# Editing a minibinder against ribosomal protein bS16

A tyrosine sits on a strand of bS16, a small ribosomal subunit protein from Bacteroidota, offering a binder both a ring to pack against and a hydroxyl for hydrogen bonding. The surface around it is the site for a 90-residue helical minibinder.

Target sequence: MPVKIRLQRMGRKKAPFYHIVIADSRSPRDGRFIEKIGTYNPTTIPASIDISSDSALTWLEKGAQPTDTVRKILSFKGILFHKHLLRGVKKGVLTQEQADVKWTQWQNDHSLKLNAAREKGRAGLKKKKNKKAAGK

Starting binder: SREDRRDARTMRTALNYRFERIGALGERAEDEEERRRLERLARQGRRILRRIRRIPDGSPEEAEEAARLFRRAQDAEPDSDYEFYIMLFQ

Here is the predicted structure of the unmutated complex.
Amino acid sequence: MPVKIRLQRMGRKKAPFYHIVIADSRSPRDGRFIEKIGTYNPTTIPASIDISSDSALTWLEKGAQPTDTVRKILSFKGILFHKHLLRGVKKGVLTQEQADVKWTQWQNDHSLKLNAAREKGRAGLKKKKNKKAAGK
Amino acid sequence: SREDRRDARTMRTALNYRFERIGALGERAEDEEERRRLERLARQGRRILRRIRRIPDGSPEEAEEAARLFRRAQDAEPDSDYEFYIMLFQ
């Protein structure tokens, strides 16, 4: 009986909000689930993706199959990379300390990428505001 | 799968919400050029989302088109982190 990691719609019609859940693939989409491992709120700024890395890793190791969309969420949050590192530790290719360093580096690089995009947009808006004021 | 399509539809709904926000920014813009630009961006965003059946599995061409659009949305609403949505189309 396959177990899936999928989205469950919550919230109101004009205020979407989602749970990320572990569920039997035969369970109704918005019905019973085994465990809630996270949330996705597209209405906040920034959109909020909150997922338990430990829970996700545990279920993935047990063979839970994420939907394509959830797989992208896991990739974006670095959980699939972290899983890859931990597999390297299990195989003896990495020490746990080496994996921790690589994981921290990934998190830092990811954060810098997001911040760079924010700062580029903020700088652009600031330029428009300054032009408008100067033109007066 | 059916579950894959449902989750992809969920992401289209969420992303459509984001482009509705871009349109609302346009409606409030005092500068007419900015208003038209934001309204065009919102329309283009909703149009591309209607074309794409499965967000994670779009063609490379669709992914690049979407990425260009999401970067423009990022510039218009910098704190919204459109990088997540760019990644969904890769």
């Amino acid at each position: 009986m396959p177990v899936k990691i999928r989205l469950q719609r919550m919230g109101r019609k004009k205020a979407p909000f989602y749970h990320i859940v572990i569920a039997d693939s035969r369970s109704p989409r918005d019905g019973r689930f085994i465990e809630k491992i996270g949330t996705y709120n597209p209405t906040t700024i920034p959109a909020s993706i909150d997922i338990s890395s430990d829970s996700a890793l545990t279920w993935l190791e047990k063979g839970a199959q994420p939907t394509d969309t959830v797989r992208k969420i896991l990739s974006f949050k670095g959980i699939l990379f972290h899983k890859h590192l931990l597999r390297g530790v299990k195989k003896g290719v990495l020490t746990q300390e080496q994996a921790d360093v690589k994981w921290t580096q990934w998190q830092n690089d990811h954060s810098l990428k997001l911040n760079a995009a924010r700062e580029k947009g903020r700088a652009g808006l600031k330029k428009k505001k300054n032009k408008k004021a100067a033109g007066k | 799968s059916r579950e894959d399509r449902r989750d992809a539809r969920t992401m289209r709904t969420a992303l459509n919400y984001r482009f509705e926000r871009i349109g609302a920014l346009g409606e409030r813009a005092e500068d007419e050029e900015e208003r038209r630009r934001l309204e065009r961006l919102a329309r283009q965003g909703r149009r591309i989302l209607r074309r794409i059946r499965r967000i994670p599995d779009g063609s490379p061409e669709e992914a690049e088109e979407a990425a260009r659009l999401f970067r423009r949305a990022q510039d218009a609403e910098p704190d919204s982190d459109y990088e997540f949505y760019i990644m969904l189309f890769q």

All structures and binding outcomes here come from computed models of the complex, not from measurements. Each variant is made from and compared with the working design, the best binder so far.

## Variant 1: R21S, P56L and A76W

Binder R21 lies against target I45, P56 against target D68 and K72, and A76 grazes target L125. Do R21S, P56L and A76W bring a gain, a loss or no change in predicted binding?

Prediction: A large loss. The binder cannot be placed reliably, and no single edit can be blamed.

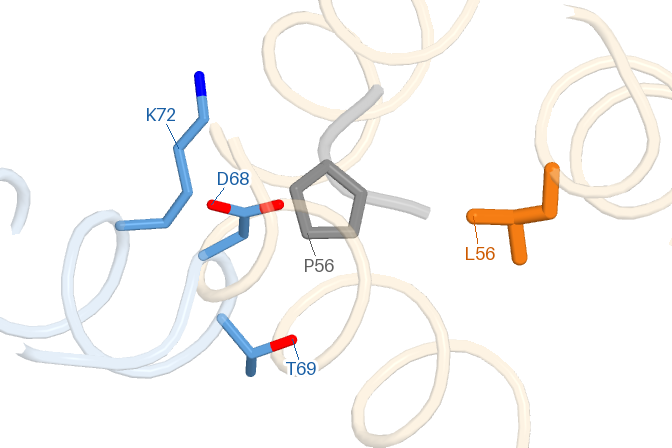
P56L near target D68, T69 and K72, overlaid on the earlier pose, with the old side chain gray, the new one orange and target residues blue. Each close-up shows one of several predicted models, with close polar atoms joined by dashes; a bond that most other predictions lack is treated as absent in the text.

## Variant 2: F84L

F84, in binder helix 4, nestles among target I49, I73 and F76. Does the F84L variant retain less modelled affinity than the working design?

Prediction: Yes, far less. No dependable pose emerges. Leucine is also hydrophobic, but may fill this pocket less well than a flat ring.

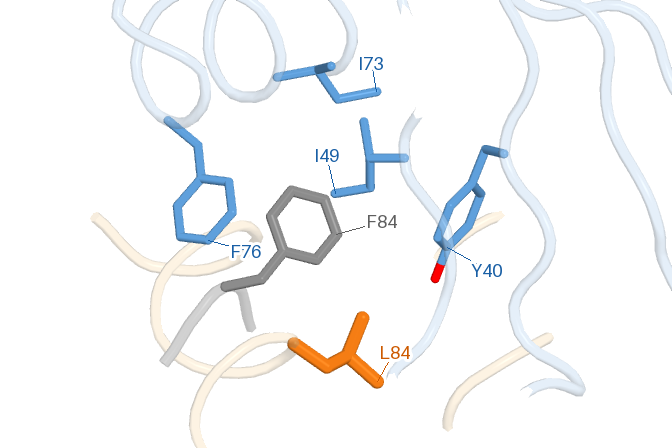
F84L overlaid on the earlier pose, with target Y40, I49, I73 and F76.

## Variant 3: R37W

R37, in binder helix 2, sits near target K128, another positive charge. How does R37W change predicted affinity?

Prediction: It probably lowers it sharply. The binder's placement becomes uncertain even though a possible repulsion is gone, and the contacts do not explain why.

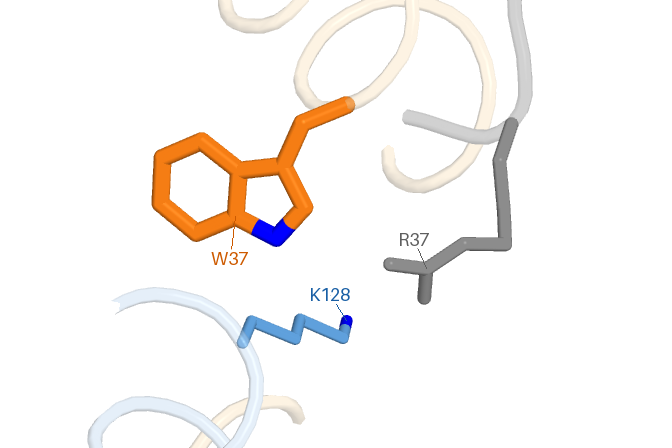
R37W overlaid on the earlier pose, beside target K128.

## Variant 4: D4Y, P56A and P78Q

Binder D4 hydrogen bonds to the backbone of target D68, P56 touches target D68 and K72, and P78 rests on target R118, G121, R122 and L125. Does computed binding rise after D4Y, P56A and P78Q?

Prediction: No, it falls steeply. The pose is unresolved, and the effects of the edits cannot be separated.

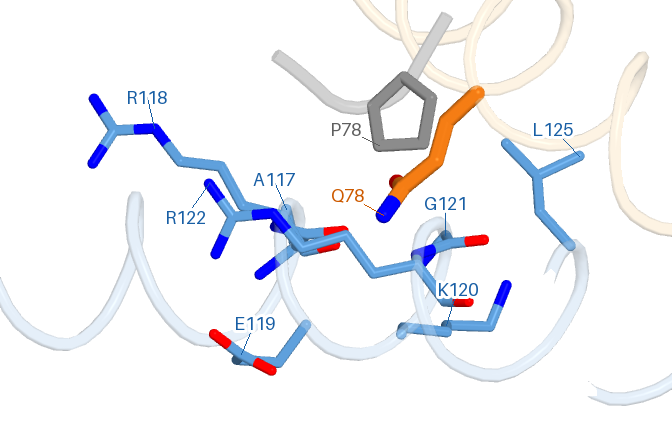
P78Q overlaid on the earlier pose, with target R118, G121, R122 and L125.

## Variant 5: Y17K, Q74Y and Y85W

Binder Y17 meets target P42 and T43, Q74 meets target A117, and Y85 hydrogen bonds to the target's strand tyrosine, Y40. Is a gain, a loss or no change expected from Y17K, Q74Y and Y85W?

Prediction: A large loss, with no trustworthy pose. Removing the binder tyrosines could matter, but neither is tested alone.

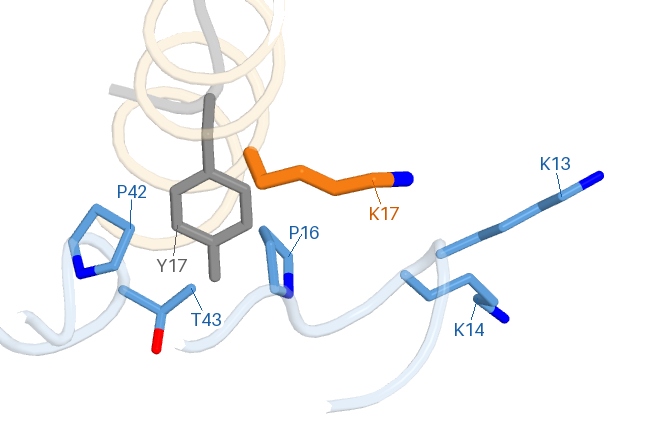
Y17K with target P16, P42 and T43.

## Variant 6: R6K, E30P and E83D

Binder R6 touches target R29, E30 brushes target K132, and E83 lies on target L114 while forming a salt bridge with K113. Does the variant with R6K, E30P and E83D retain less predicted affinity?

Prediction: Yes, much less. No clear binding arrangement appears. Proline might distort the binder loop, or aspartate might be too short, but the cause stays open.

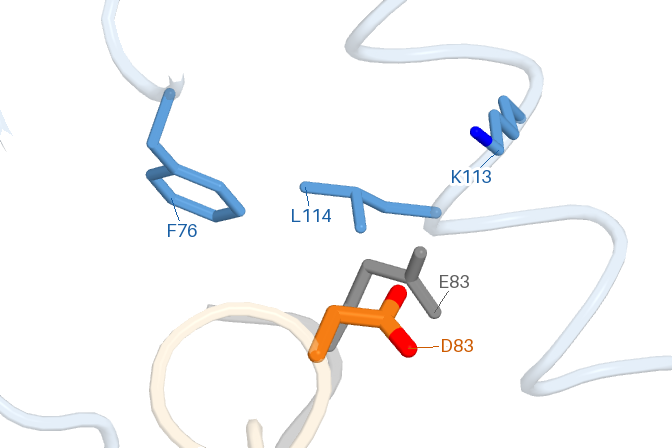
E83D with target F76, K113 and L114.

## Variant 7: F84M

Binder F84 occupies the pocket lined by target I49, I73 and F76. How does F84M change modelled affinity?

Prediction: It probably lowers it greatly, leaving the pose uncertain. As with leucine, hydrophobicity without a ring seems insufficient.

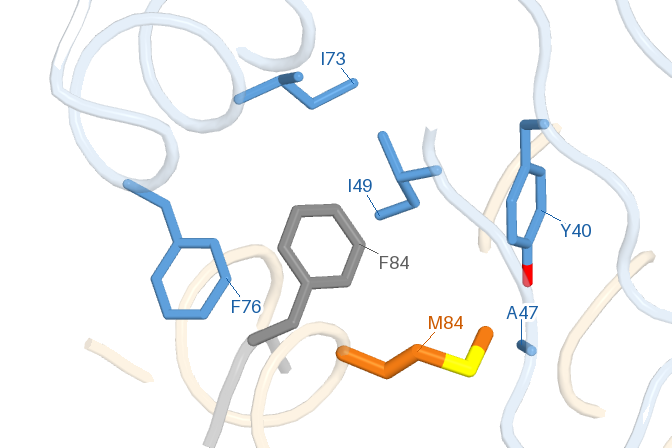
F84M among target Y40, I49, I73 and F76.

## Variant 8: D75E

D75, in binder helix 3, forms a salt bridge with target K120. Does predicted binding rise after D75E?

Prediction: No, it falls, and the starting binder remains the working design. E75 pairs with target K128 instead, while binder M87 picks up target K72. The longer side chain may redirect its charge into a less useful pairing.

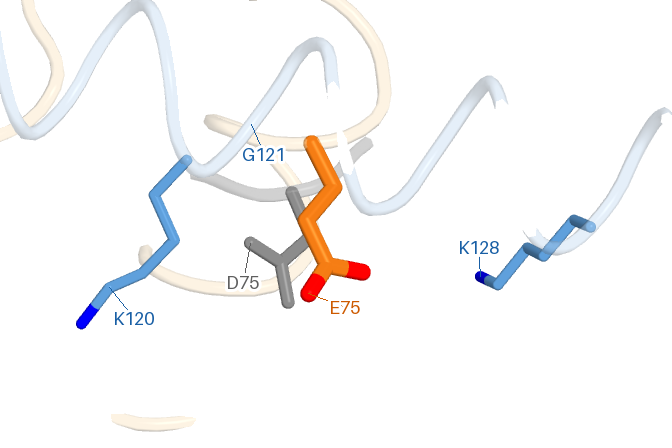
D75E with target K120, G121 and K128.

## Variant 9: R54Y

R54, in a binder loop, has no consistent contact with the target. Does R54Y give a gain, a loss or no change in computed binding?

Prediction: A gain, and R54Y joins the working design. Y54 hydrogen bonds to target D68. Its hydroxyl suits a carboxylate partner and probably gives this loop a foothold.

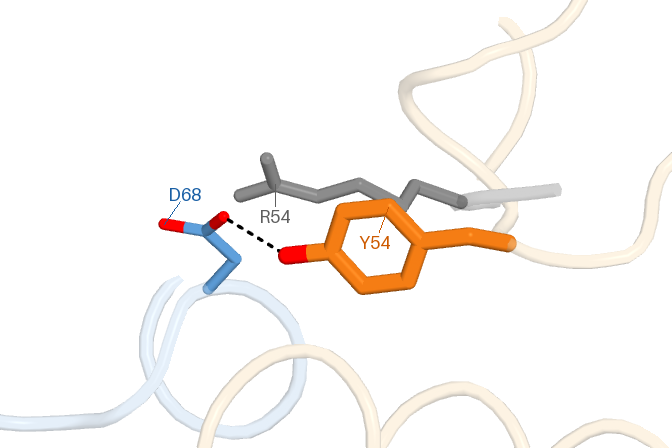
R54Y beside target D68.

## Variant 10: E77L

Binder loop residue E77 only skims target I45. Does the E77L variant retain less predicted affinity than the working design?

Prediction: Yes, far less. The binder has no convincing placement. Leucine looks like a natural partner for isoleucine, so this marginal contact does not account for the result.

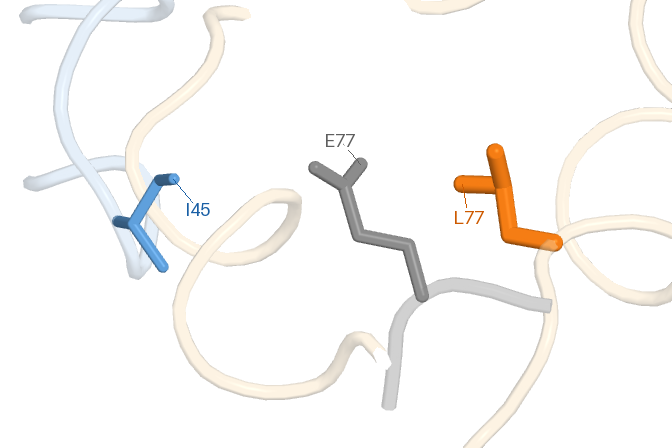
E77L overlaid on the earlier pose, near target I45.

## Variant 11: T10L

T10, in binder helix 1, lies against target L7 and Y18, and its backbone hydrogen bonds to Y18. How does T10L change computed affinity?

Prediction: It probably raises it, and the edit is kept. L10 has the same partners and backbone bond. Its larger, nonpolar side chain likely covers this hydrophobic patch more fully.

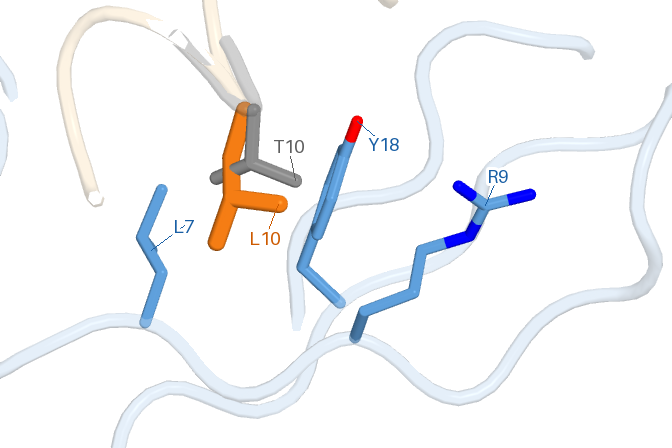
T10L with target L7, R9 and Y18.

## Variant 12: F84L

In the working design, now carrying L10 and Y54, F84 contacts target Y40, I49, I73 and F76. Does modelled binding rise after F84L in this setting?

Prediction: No, it falls sharply. L84 makes no lasting target contact, and the binder shifts. Helix 1 gains contacts with target R6, T69 and Y18, but binder Y17 leaves target P42 and R21 leaves target I45. The ring apparently helps position the whole binder.

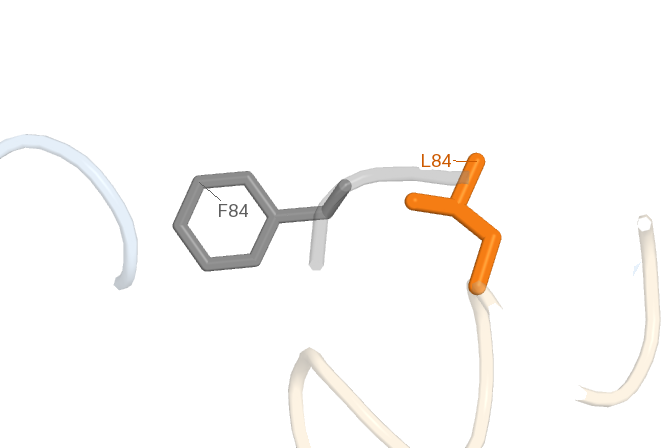
F84L with the earlier binder overlaid on the new pose and no target residue drawn.

## Variant 13: R6E

Binder R6, in helix 1, rests against target R29. Is a gain, a loss or no change expected from R6E?

Prediction: Essentially no change, so the edit is not kept. E6 still touches target R29, binder P56 meets target D68, and the backbone of binder Q90 bonds to target K72. No salt bridge to R29 appears, which may be why reversing the charge achieves little.

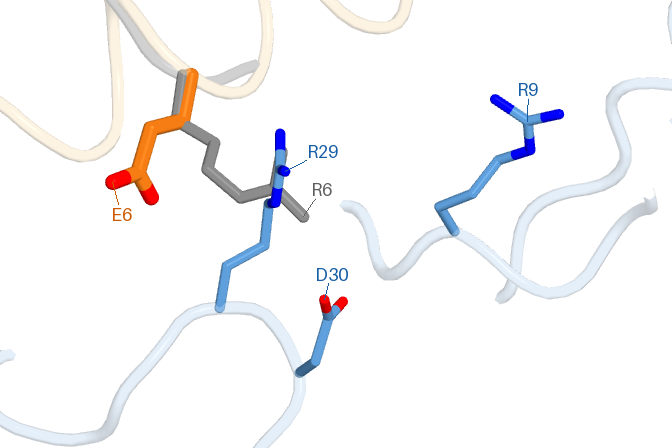
R6E with target R9, R29 and D30.

## Variant 14: F84H

The ring of binder F84 sits among target Y40, I49, I73 and F76. Does the F84H variant retain less computed affinity?

Prediction: Yes, it retains less. H84 hydrogen bonds to target Y40 and keeps I49 and F76, but loses I73. Binder A14 and Y85 also stop packing against Y40. A smaller, polar ring seems to replace phenylalanine only in part.

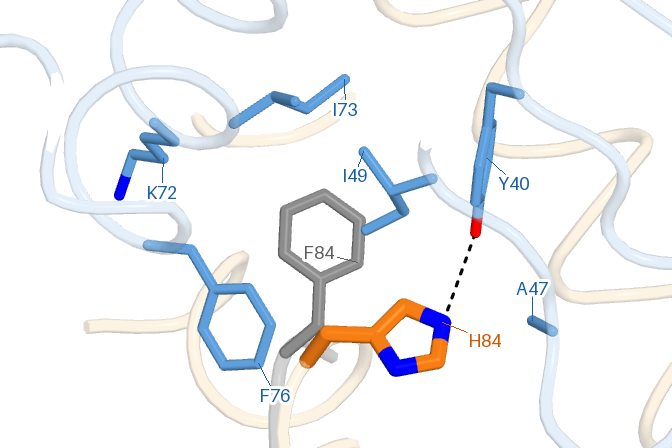
F84H among target Y40, I49, I73 and F76.

## Variant 15: L10D

Binder L10 covers target L7 and Y18. How does L10D change predicted affinity?

Prediction: It probably lowers it. D10 keeps target Y18 and gains a salt bridge with target R29, but lets go of L7. Taken with T10L, this suggests that nonpolar packing is worth more here than charge pairing.

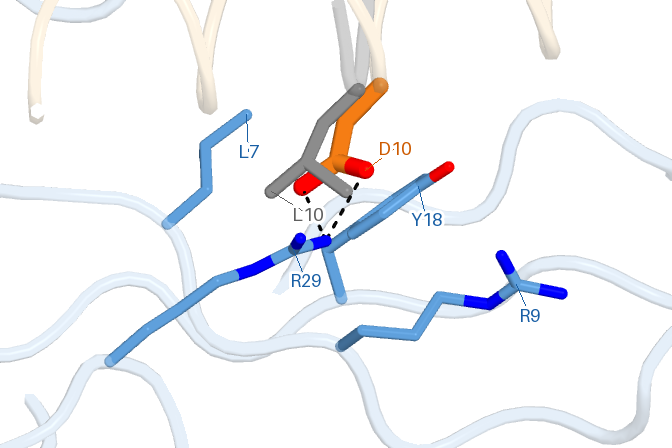
L10D with target L7, Y18 and R29.

## Variant 16: A8L

A8, in binder helix 1, lightly touches target T69. Does computed binding rise after A8L?

Prediction: No, it falls a long way. L8 still only grazes T69. Along the helix, binder D7, R21 and I22 gain contacts, while D4 loses target T67 and Y17 loses target P42 and T43. The added bulk may change how the helix is seated.

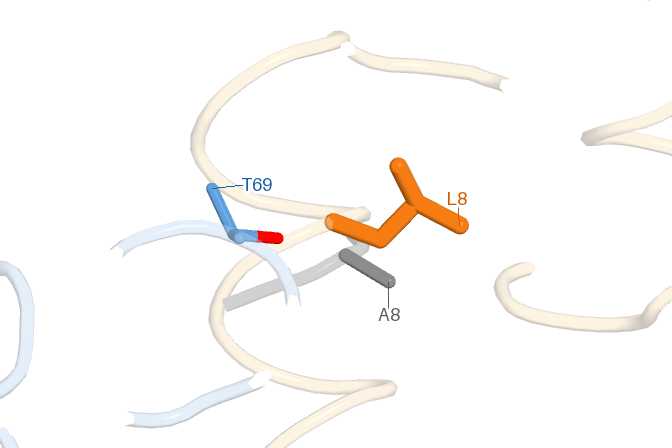
A8L beside target T69.

## Variant 17: R18Q, E39R and E83P

Binder R18 hydrogen bonds to the target backbone at P42 and T44, E39 in helix 2 has no regular target partner, and E83 touches target L114. Do R18Q, E39R and E83P bring a gain, a loss or no change in modelled binding?

Prediction: A gain, and all three edits are kept. Q18 retains the P42 bond, R39 still lacks a partner, and P83 stays on L114. Binder D7 gains target T69, while Y17 loses target P42. Proline might steady the start of helix 4, but the contacts offer no clear explanation, and no edit can be credited alone.

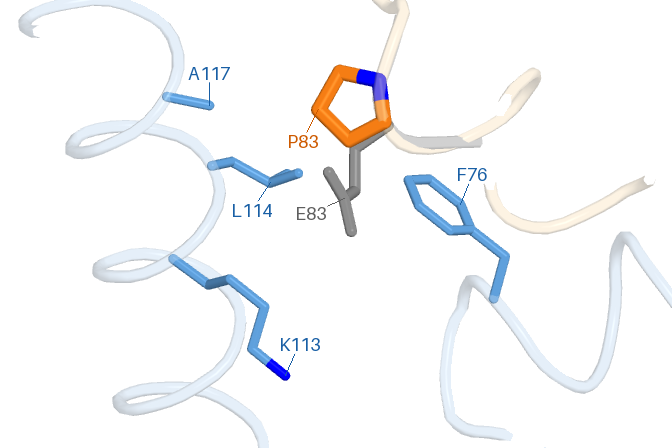
E83P with target F76, K113, L114 and A117.

## The final design

Variant 17 is the best overall. It carries T10L, R18Q, E39R, R54Y and E83P, has a confidently modelled interface, and is predicted to bind far better than the starting binder.

Final binder: SREDRRDARLMRTALNYQFERIGALGERAEDEEERRRLRRLARQGRRILRRIRYIPDGSPEEAEEAARLFRRAQDAEPDSDYPFYIMLFQ

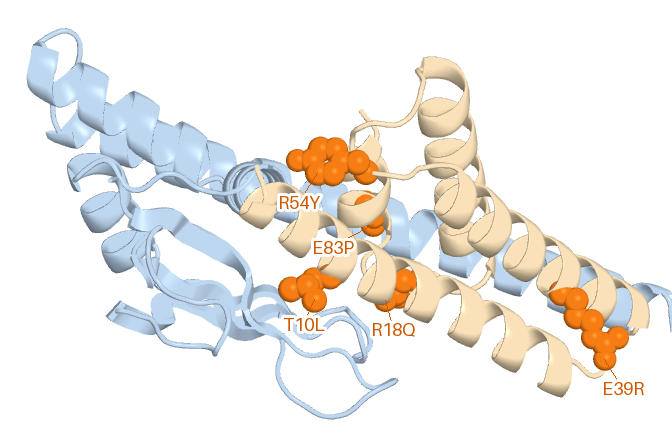
The whole final complex, with the target pale blue, the binder pale orange and side chains that differ from the start as orange spheres.

## What bS16 wants from a binder

The predictions most clearly favor phenylalanine at binder position 84, against target Y40, I49, I73 and F76. They also favor a nonpolar side chain such as leucine at position 10, over target L7 and Y18, and a tyrosine at position 54 that hydrogen bonds to target D68.

Other contacts support the modelled interface, though none is tested alone. Binder M11, A14 and Y85 gather around target Y40, while the polar side chains of binder D4, D7 and Q18 bond to the target backbone. Binder P78 lies along the target helix bearing R122, which pairs with binder D79.

The predictions argue against leucine, methionine or histidine at binder position 84, aspartate at 10, extra bulk at 8 and a longer acid at 75. They also disfavor tryptophan at 37 and leucine at 77, where the original charged residues fare far better for reasons the contacts do not reveal.